# Mutating a minibinder against a bacterial cupin protein

The target is a bacterial (S)-ureidoglycine aminohydrolase cupin domain-containing protein, possibly just one domain of it.

Target sequence: MTIRPVLPNPIDSVARASLDTPDGWLEYPLGDDVISGNPETRMKLLRTVGVKTPHKSVAFFTSHPATFHWRFDNDEAFVLLEGHIAITMDTGERIEMTAGDAVSIPAGHTGVCEVYAFSRKFTVVSGMSD

The site combines the target's extended N-terminal segment, a loop rich in acidic residues and several neighbouring strands. The binder has 82 residues and meets it with two helices and three strands.

Starting binder: SEDTELAVKLLKIPGILTLEAEGKEINVFGRKRYKPAKKGSKKKYLTYKLILKNVETGTTKTFDLDNFDAEVLEKSVEEVLS

Structure prediction before any mutation:
């Protein structure tokens, strides 16, 4: 059979999305990475395939209060648009964020994310490759 | 096909992707896993965990795959479409 990826935006054009519209949100199931709570994590993807290599993932992401594991296999930068979270890195470093805070987290680490209030972020994951 | 090969390529990038097959939509969450090369080994190799959900029926299946290609992806999608 033929399997076709449904891309949210054309590869060689401006990718756009709005945070506060209801369309485009997809379930982002964490499965057994959930430690506690019910995160009901969702992603609104702007781009997963870029014009240039290496590829980037660009998305809005939301979570309800919960605690879960997160892997940073690629460089990840994000700004928290709403909410309150903390990330405890595998190095022992703890990062606490509220709206307006931004981070750049290098690849090759893991973390435990604690979400204290409904949170929304805009994120770019870089350096993704085949 | 070129579309199926593109889907394989994109699913090796951690994240989420919507696929269309036989007029139906499937949401896929993909992530990397590291497993021991053999029982008891400290050497690890990269594998992929894919969670496929048939949007229409809600059927959800998890696949732990070694490196995969278009044929393996087609079989995985077929299991979720039934």
């Amino acid at each position: 059979m033929t399997i076709r990826p449904v891309l949210p935006n054309p590869i060689d054009s401006v990718a756009r999305a709005s945070l506060d519209t209801p369309d485009g949100w997809l379930e982002y199931p964490l499965g057994d990475d959930v430690i506690s709570g019910n995160p009901e994590t969702r992603m609104k993807l702007l781009r997963t395939v870029g014009v240039k290599t290496p590829h980037k993932s660009v998305a809005f992401f939301t979570s309800h209060p919960a605690t879960f594991h997160w892997r940073f296999d690629n460089d990840e930068a994000f700004v928290l648009l709403e909410g309150h979270i903390a990330i405890t890195m595998d190095t022992g470093e703890r990062i606490e964020m509220t709206a307006g805070d931004a981070v750049s987290i290098p690849a090759g680490h893991t973390g435990v994310c604690e979400v204290y209030a409904f949170s929304r972020k805009f994120t770019v994951v870089s350096g993704m490759s085949d | 096909s070129e579309d199926t090969e593109l889907a394989v390529k994109l699913l090796k990038i951690p994240g989420i992707l919507t696929l269309e097959a036989e007029g139906k939509e499937i949401n896929v969450f993909g992530r990397k896993r590291y497993k021991p090369a053999k029982k008891g080994s400290k050497k690890k190799y990269l594998t992929y965990k894919l969670i496929l959900k048939n949007v229409e029926t809600g059927t959800t299946k998890t696949f732990d795959l070694d490196n995969f290609d278009a044929e393996v992806l087609e079989k995985s999608v077929e299991e979720v479409l039934s």

Initially, binder strand 1 forms backbone hydrogen bonds with target Arg4 and Val6, while nonpolar side chains gather around target Ile3 and Pro5. Binder strands 2 and 3 face the target loop from Glu27 to Asp33.

All structures here are models, and every effect on binding is computed from them, not measured. Each step mutates the running best, and its mutations are carried forward only if they improve on it.

## Step 1: Leu17Phe and Leu19Pro

Leu17Phe with Leu19Pro is predicted to be harmful. Both binder leucines rest against target Pro5, and Leu19 also meets target Ile3. The variant cannot be placed reliably. Proline may disrupt strand 1, though the larger phenylalanine could also contribute.

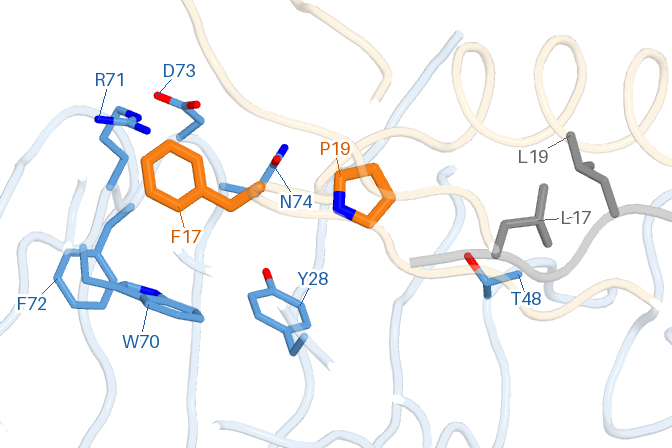
Leu17Phe and Leu19Pro overlaid on the earlier pose, with old side chains gray, new ones orange and target residues, including Tyr28, Arg71 and Asp73, blue. Each close-up shows one of several predicted models, with close polar atoms joined by dashes; only those that persist from model to model count as bonds in the text.

## Step 2: Thr18Asn

Computed binding goes down with Thr18Asn. Binder Thr18 meets target Val6 through both packing and a backbone hydrogen bond, whereas the variant's binding mode is uncertain. Asparagine is less suited to strands than threonine, which may weaken this pairing.

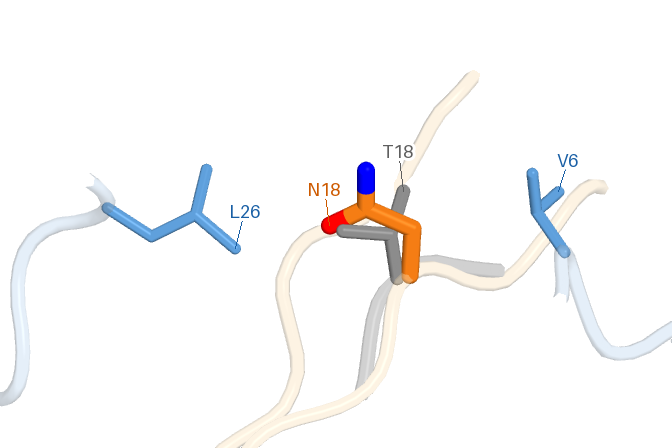
Thr18Asn with target Val6 and Leu26.

## Step 3: Ser1Pro, Ala21Pro and Val77Met

Ser1Pro, Ala21Pro and Val77Met together are expected to reduce affinity. Binder Ser1 only grazes target Thr2, while Ala21 and Val77 help enclose target Ile3. No dependable complex emerges. A strand proline or a longer helix side chain could disturb that enclosure.

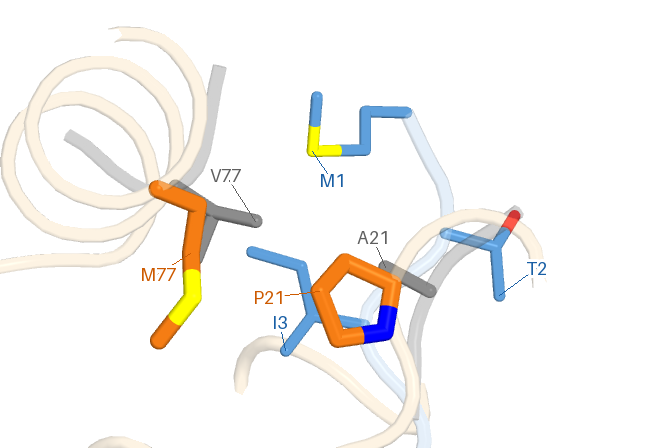
Ala21Pro and Val77Met with target Met1, Thr2 and Ile3.

## Step 4: Leu19Tyr

Leu19Tyr is disfavored by the calculation. The leucine fits against target Ile3 and Pro5, where a bulky ring with a polar tip may lack room. This remains an inference, since the variant has no clear placement.

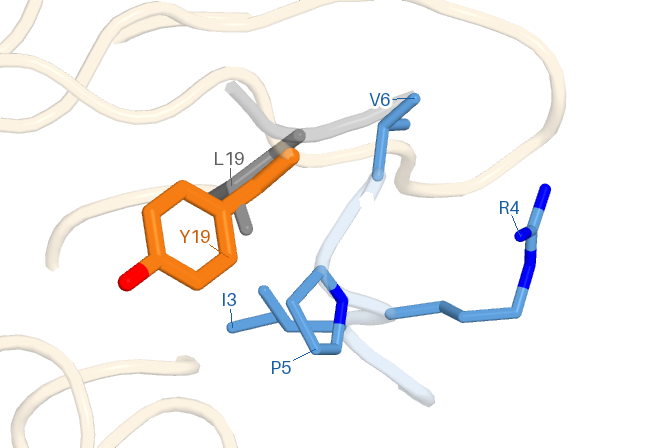
Leu19Tyr with target Ile3 through Val6.

## Step 5: Gly15Leu

Gly15Leu is predicted to be harmless but brings no gain, so it is dropped. The binder's loop glycine brushes target Tyr28, and leucine finds no lasting partner, although binder Lys9 now reaches target His55.

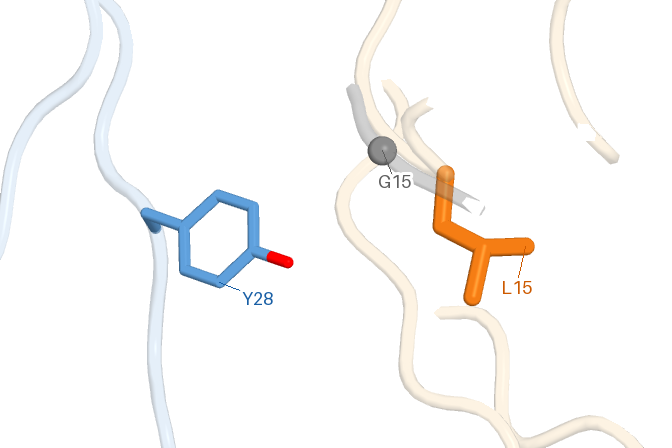
Gly15Leu with target Tyr28.

## Step 6: Lys9Arg

Predicted affinity is about the same with Lys9Arg. Neither side chain holds a steady target contact from helix 1, and the positive charge is preserved, which plausibly explains the indifference.

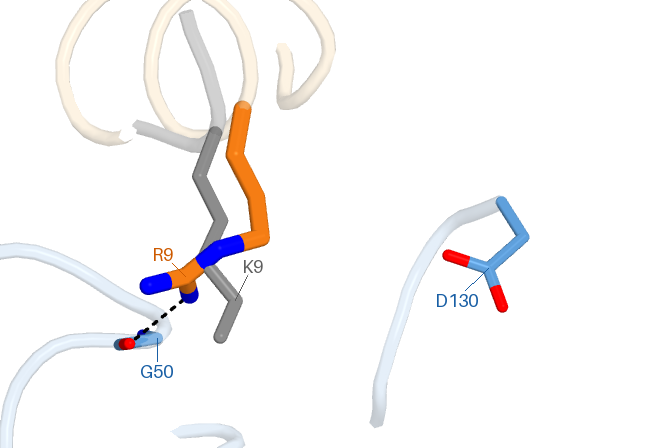
Lys9Arg with target Gly50 and Asp130.

## Step 7: Lys9Tyr and Ile51Met

Lys9Tyr with Ile51Met leaves computed binding essentially unchanged. Neither original residue engages the target consistently. The tyrosine skims target His55 and Met128, and the methionine reaches target Pro29. Gains and losses around target Met1 and Ile3 may cancel. The starting design remains the running best.

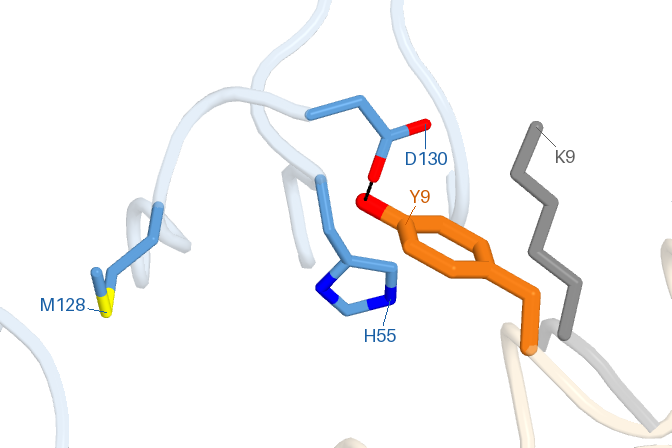
Lys9Tyr with target His55, Met128 and Asp130.

## Step 8: Ala7Gly and Ile16Glu

Ala7Gly with Ile16Glu is predicted to be very harmful. Binder Ala7 lies against target Pro5, and binder Ile16 against target Tyr28 and Met43. The variant lacks a trustworthy pose. Glycine may loosen helix 1, while glutamate would bring charge into a largely nonpolar patch.

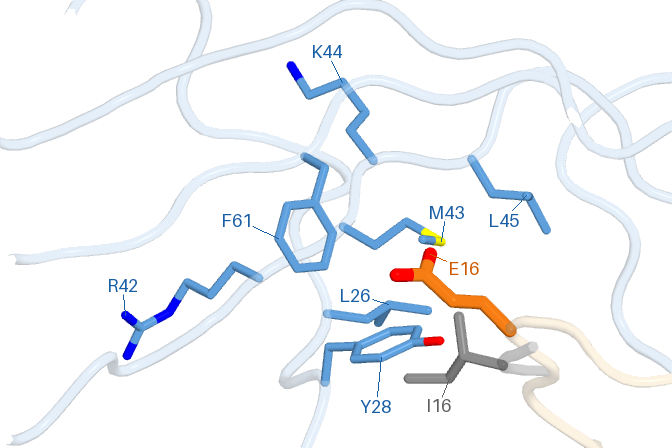
Ile16Glu overlaid on the earlier pose, with target Leu26, Tyr28, Met43 and Leu45.

## Step 9: Phe29Val and Ile51Thr

Predicted affinity is much higher with Phe29Val and Ile51Thr, and both enter the running best. Valine keeps the phenylalanine's contacts with target Tyr28 and Pro29, and threonine gains one with Pro29. Binder Asn27 now hydrogen-bonds to the backbone of target Glu27, binder Lys49 pairs with target Asp33, and binder Lys53 meets target Pro29. The smaller side chains may let the sheet settle closer to this loop, though neither mutation is tested alone.

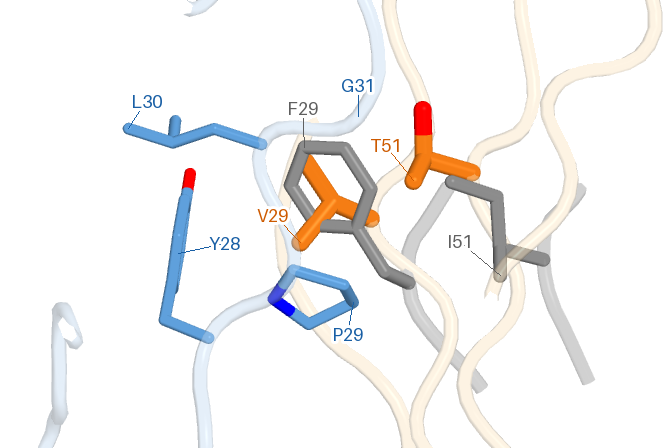
Phe29Val and Ile51Thr with target Tyr28 through Gly31.

## Step 10: Asp3Glu and Thr51Ile

Asp3Glu with the reversion Thr51Ile is expected to reduce affinity. Binder position 3 still touches target Arg4, and position 51 still touches target Pro29. Binder Leu10 loses target Pro5, but the contacts at the mutated sites do not explain the decline.

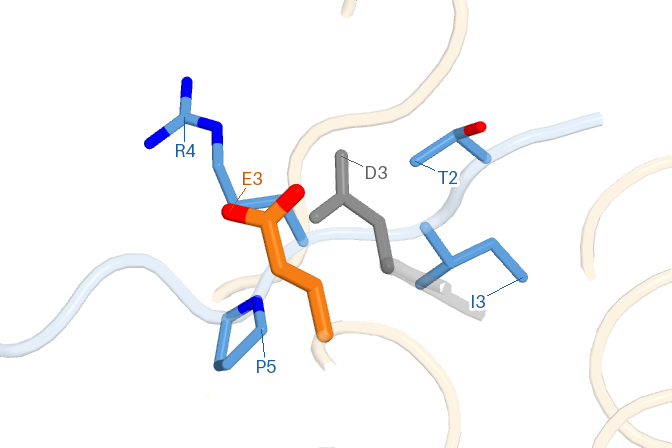
Asp3Glu with target Thr2 through Pro5.

## Step 11: Leu17Ser and Glu20Ile

Computed binding goes down sharply with Leu17Ser and Glu20Ile. Binder Leu17 covers target Pro5, and binder Glu20 makes a salt bridge and a backbone hydrogen bond with target Arg4. The variant's position is unresolved; lost nonpolar packing, lost charge pairing or both may be responsible.

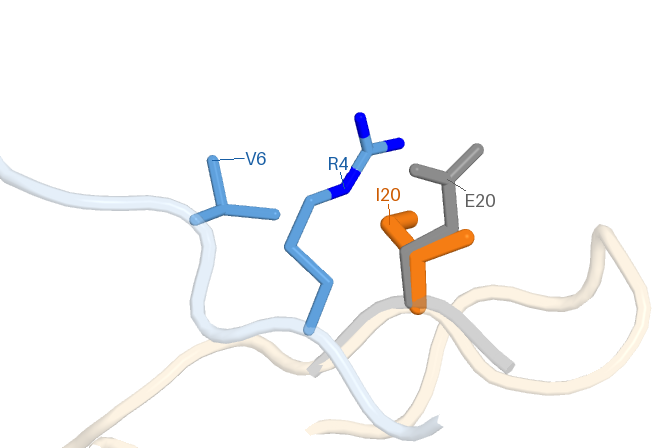
Glu20Ile overlaid on the earlier pose, with target Arg4 and Val6.

## Step 12: Glu20Phe

Glu20Phe is predicted to be helpful and is carried forward. The backbone hydrogen bond to target Arg4 survives, while the salt bridge gives way to packing against target Arg4 and Val6. A broad ring may gain more here than an exposed ion pair does. The bridge is evidently dispensable, which casts some suspicion on Leu17Ser in step 11.

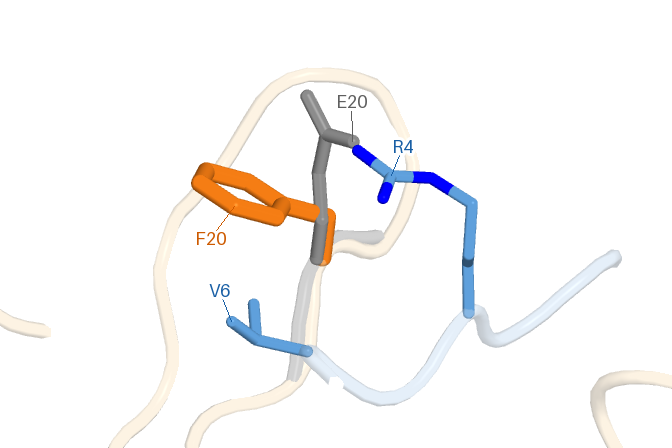
Glu20Phe with target Arg4 and Val6.

## Step 13: Pro14Arg, Leu19Val and Glu22Asp

Pro14Arg, Leu19Val and Glu22Asp together are strongly disfavored by the calculation. Binder position 14 trades target Asp73 for Met43 and Ser57, hydrogen-bonding to the serine. Valine retains target Ile3 and Pro5, while the shorter aspartate scarcely reaches target Met1. The loop contacts gained by binder Asn27, Lys49 and Lys53 in step 9 disappear, but no single cause is isolated.

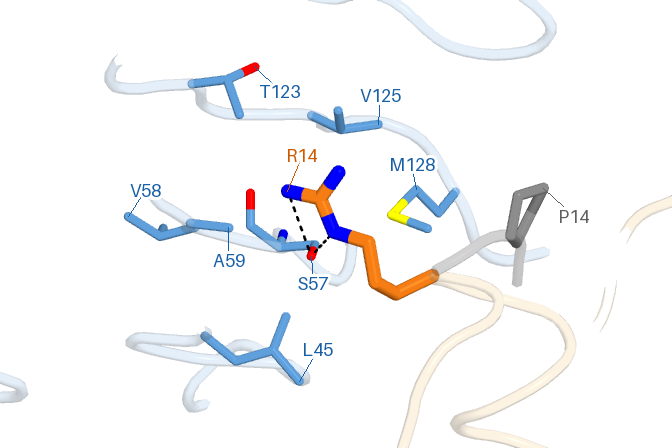
Pro14Arg with target Leu45, Ser57 and Met128, the old binder overlaid on the new pose.

## Step 14: Leu17Met, Lys53Arg and Glu78Lys

Predicted affinity is far lower with Leu17Met, Lys53Arg and Glu78Lys. The original residues contact target Pro5, Glu27 and Met1, respectively, and the variant yields no convincing complex. This echoes the earlier replacements of binder Leu17, although each comes with other mutations.

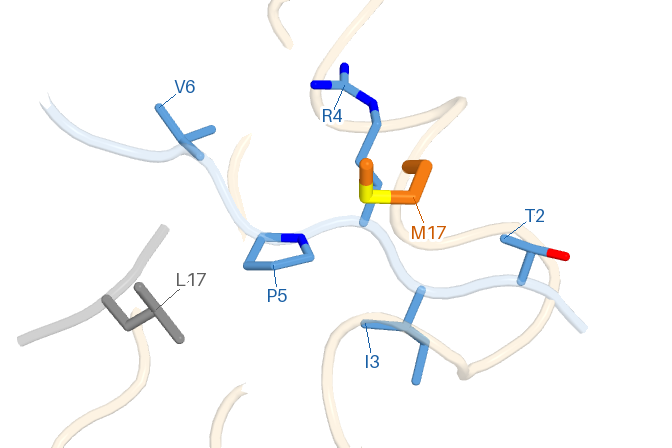
Leu17Met overlaid on the earlier pose, with target Thr2 through Val6.

## Step 15: Leu19Ile, Val29Phe and Glu74Asn

Leu19Ile, Val29Phe and Glu74Asn are expected to reduce affinity greatly. Isoleucine keeps target Ile3 and Pro5, but phenylalanine exchanges target Tyr28 for Glu27, and asparagine loses target Ile3. Binder Thr4 also loses its hydrogen bonds to that isoleucine's backbone, suggesting a poorer fit along the target's N-terminus.

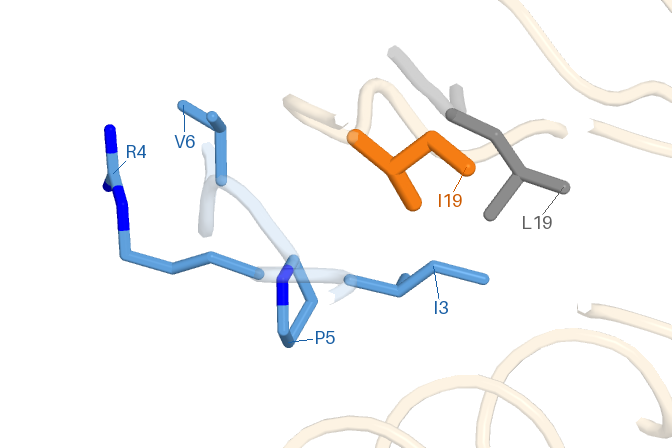
Leu19Ile with target Ile3 through Val6.

## Step 16: Asp3Glu

Asp3Glu alone is predicted to be very harmful. The longer side chain keeps target Arg4 and adds Thr2, while binder Ile16 loses target Leu45. These modest changes do not readily account for so large an effect.

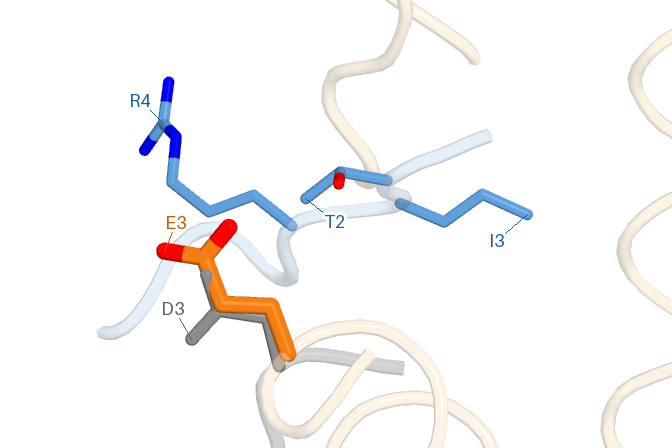
Asp3Glu with target Thr2, Ile3 and Arg4, the old binder overlaid on the new pose.

## Step 17: Asp3Glu, Pro14Arg and Leu19Val

Asp3Glu, Pro14Arg and Leu19Val together are expected to enhance affinity, and all join the running best. Where proline touched target Asp73, arginine lies across target Met43, Thr48, Ser57 and Met128 and hydrogen-bonds to Ser57. Glutamate adds target Thr2, and valine keeps target Ile3 while exchanging Pro5 for Arg4. Binder Leu10, Ile13 and Ile16 gain target Val49, His55 and Met43, respectively.

The same loop contacts are lost as in step 13, so broader packing on the target's strands may compensate. Each of these mutations also appears in a disfavored variant, suggesting that their effects depend on context.

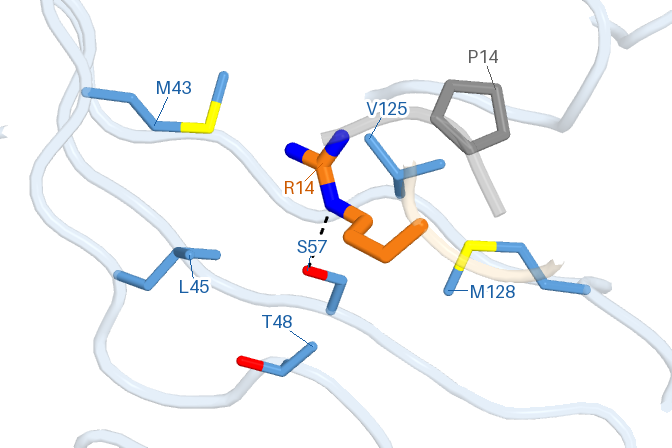
Pro14Arg with target Met43, Thr48, Ser57 and Met128, the old binder overlaid on the new pose.

## Step 18: Ile13Leu and Arg31Pro

With Ile13Leu and Arg31Pro, computed binding goes down steeply. Leucine keeps target His55 and adds Lys56 but gives up Val49, Met128 and Asp130. Proline forfeits the arginine's salt bridge to target Asp33 and its hydrogen bonds to the backbone of target Pro29 and Leu30. Binder Arg14 also leaves target Met43 and Ser57, so two patches appear to suffer at once.

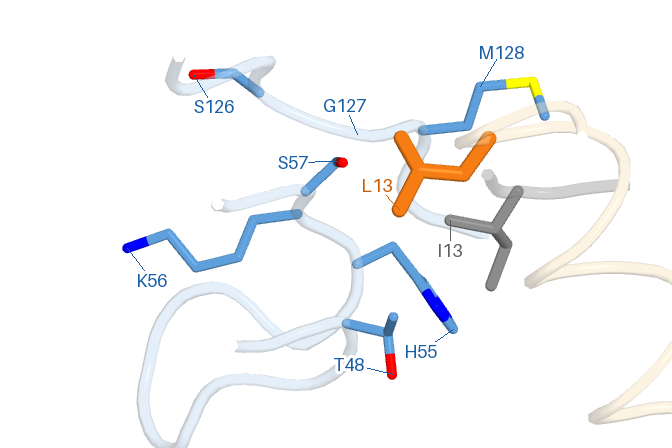
Ile13Leu with target His55, Lys56, Ser57 and Met128.

## Step 19: Ala7Val, Lys32Arg and Lys53Met

Predicted affinity is lower with Ala7Val, Lys32Arg and Lys53Met. Valine extends from target Pro5 to Ile3 and Arg4, and arginine turns a glancing contact with target Asp73 into a salt bridge. However, methionine loses the bridge to target Glu27, and binder Val19 loses target Arg4. These losses, or crowding by the new valine, may outweigh the gains.

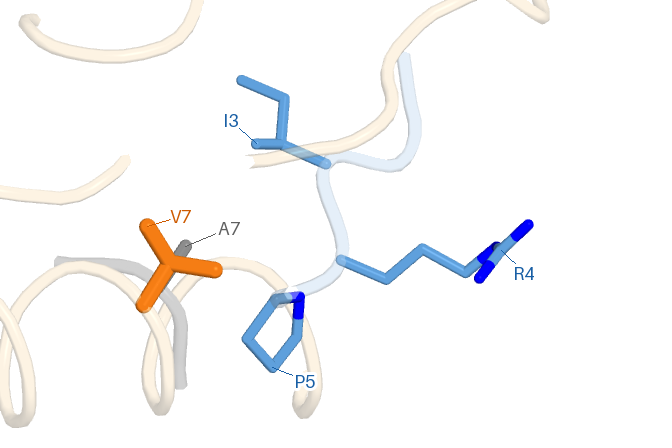
Ala7Val with target Ile3, Arg4 and Pro5.

## The resulting design

The overall best comes from step 17 and carries Asp3Glu, Pro14Arg, Leu19Val, Glu20Phe, Phe29Val and Ile51Thr. Its predicted affinity is much higher than the starting design's, and its interface is modelled with confidence.

Final binder: SEETELAVKLLKIRGILTVFAEGKEINVVGRKRYKPAKKGSKKKYLTYKLTLKNVETGTTKTFDLDNFDAEVLEKSVEEVLS

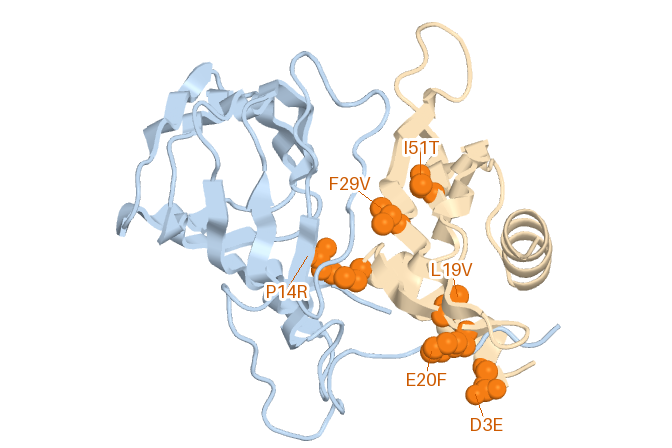
The final complex, with the target pale blue, the binder pale orange and side chains that differ from the start as orange spheres.

## What this target wants from a binder

The predictions favor a binder that wraps the target's N-terminal segment. Binder Thr4, Thr18 and Phe20 pair with its backbone, while nonpolar side chains at binder positions 7, 17, 19, 73 and 77 surround target Ile3 and Pro5. Single mutations support threonine over asparagine at 18, an aliphatic residue over tyrosine at 19, and phenylalanine over glutamate at 20.

Against target Tyr28 and Pro29, the calculation prefers the compact binder pair Val29 and Thr51, with binder Arg31, Arg33, Lys49 and Lys53 matching the loop's acidic residues. Binder Ile13 and Ile16 provide nonpolar packing on the target's strands, joined by Arg14, which is favored here only alongside Glu3 and Val19.

The predictions argue against Asp3Glu on its own. More tentatively, because the evidence comes from combined mutations, they favor keeping binder Leu17 and avoiding prolines in the contacting strands, charge at position 16, and loss of the basic side chains at 31 and 53.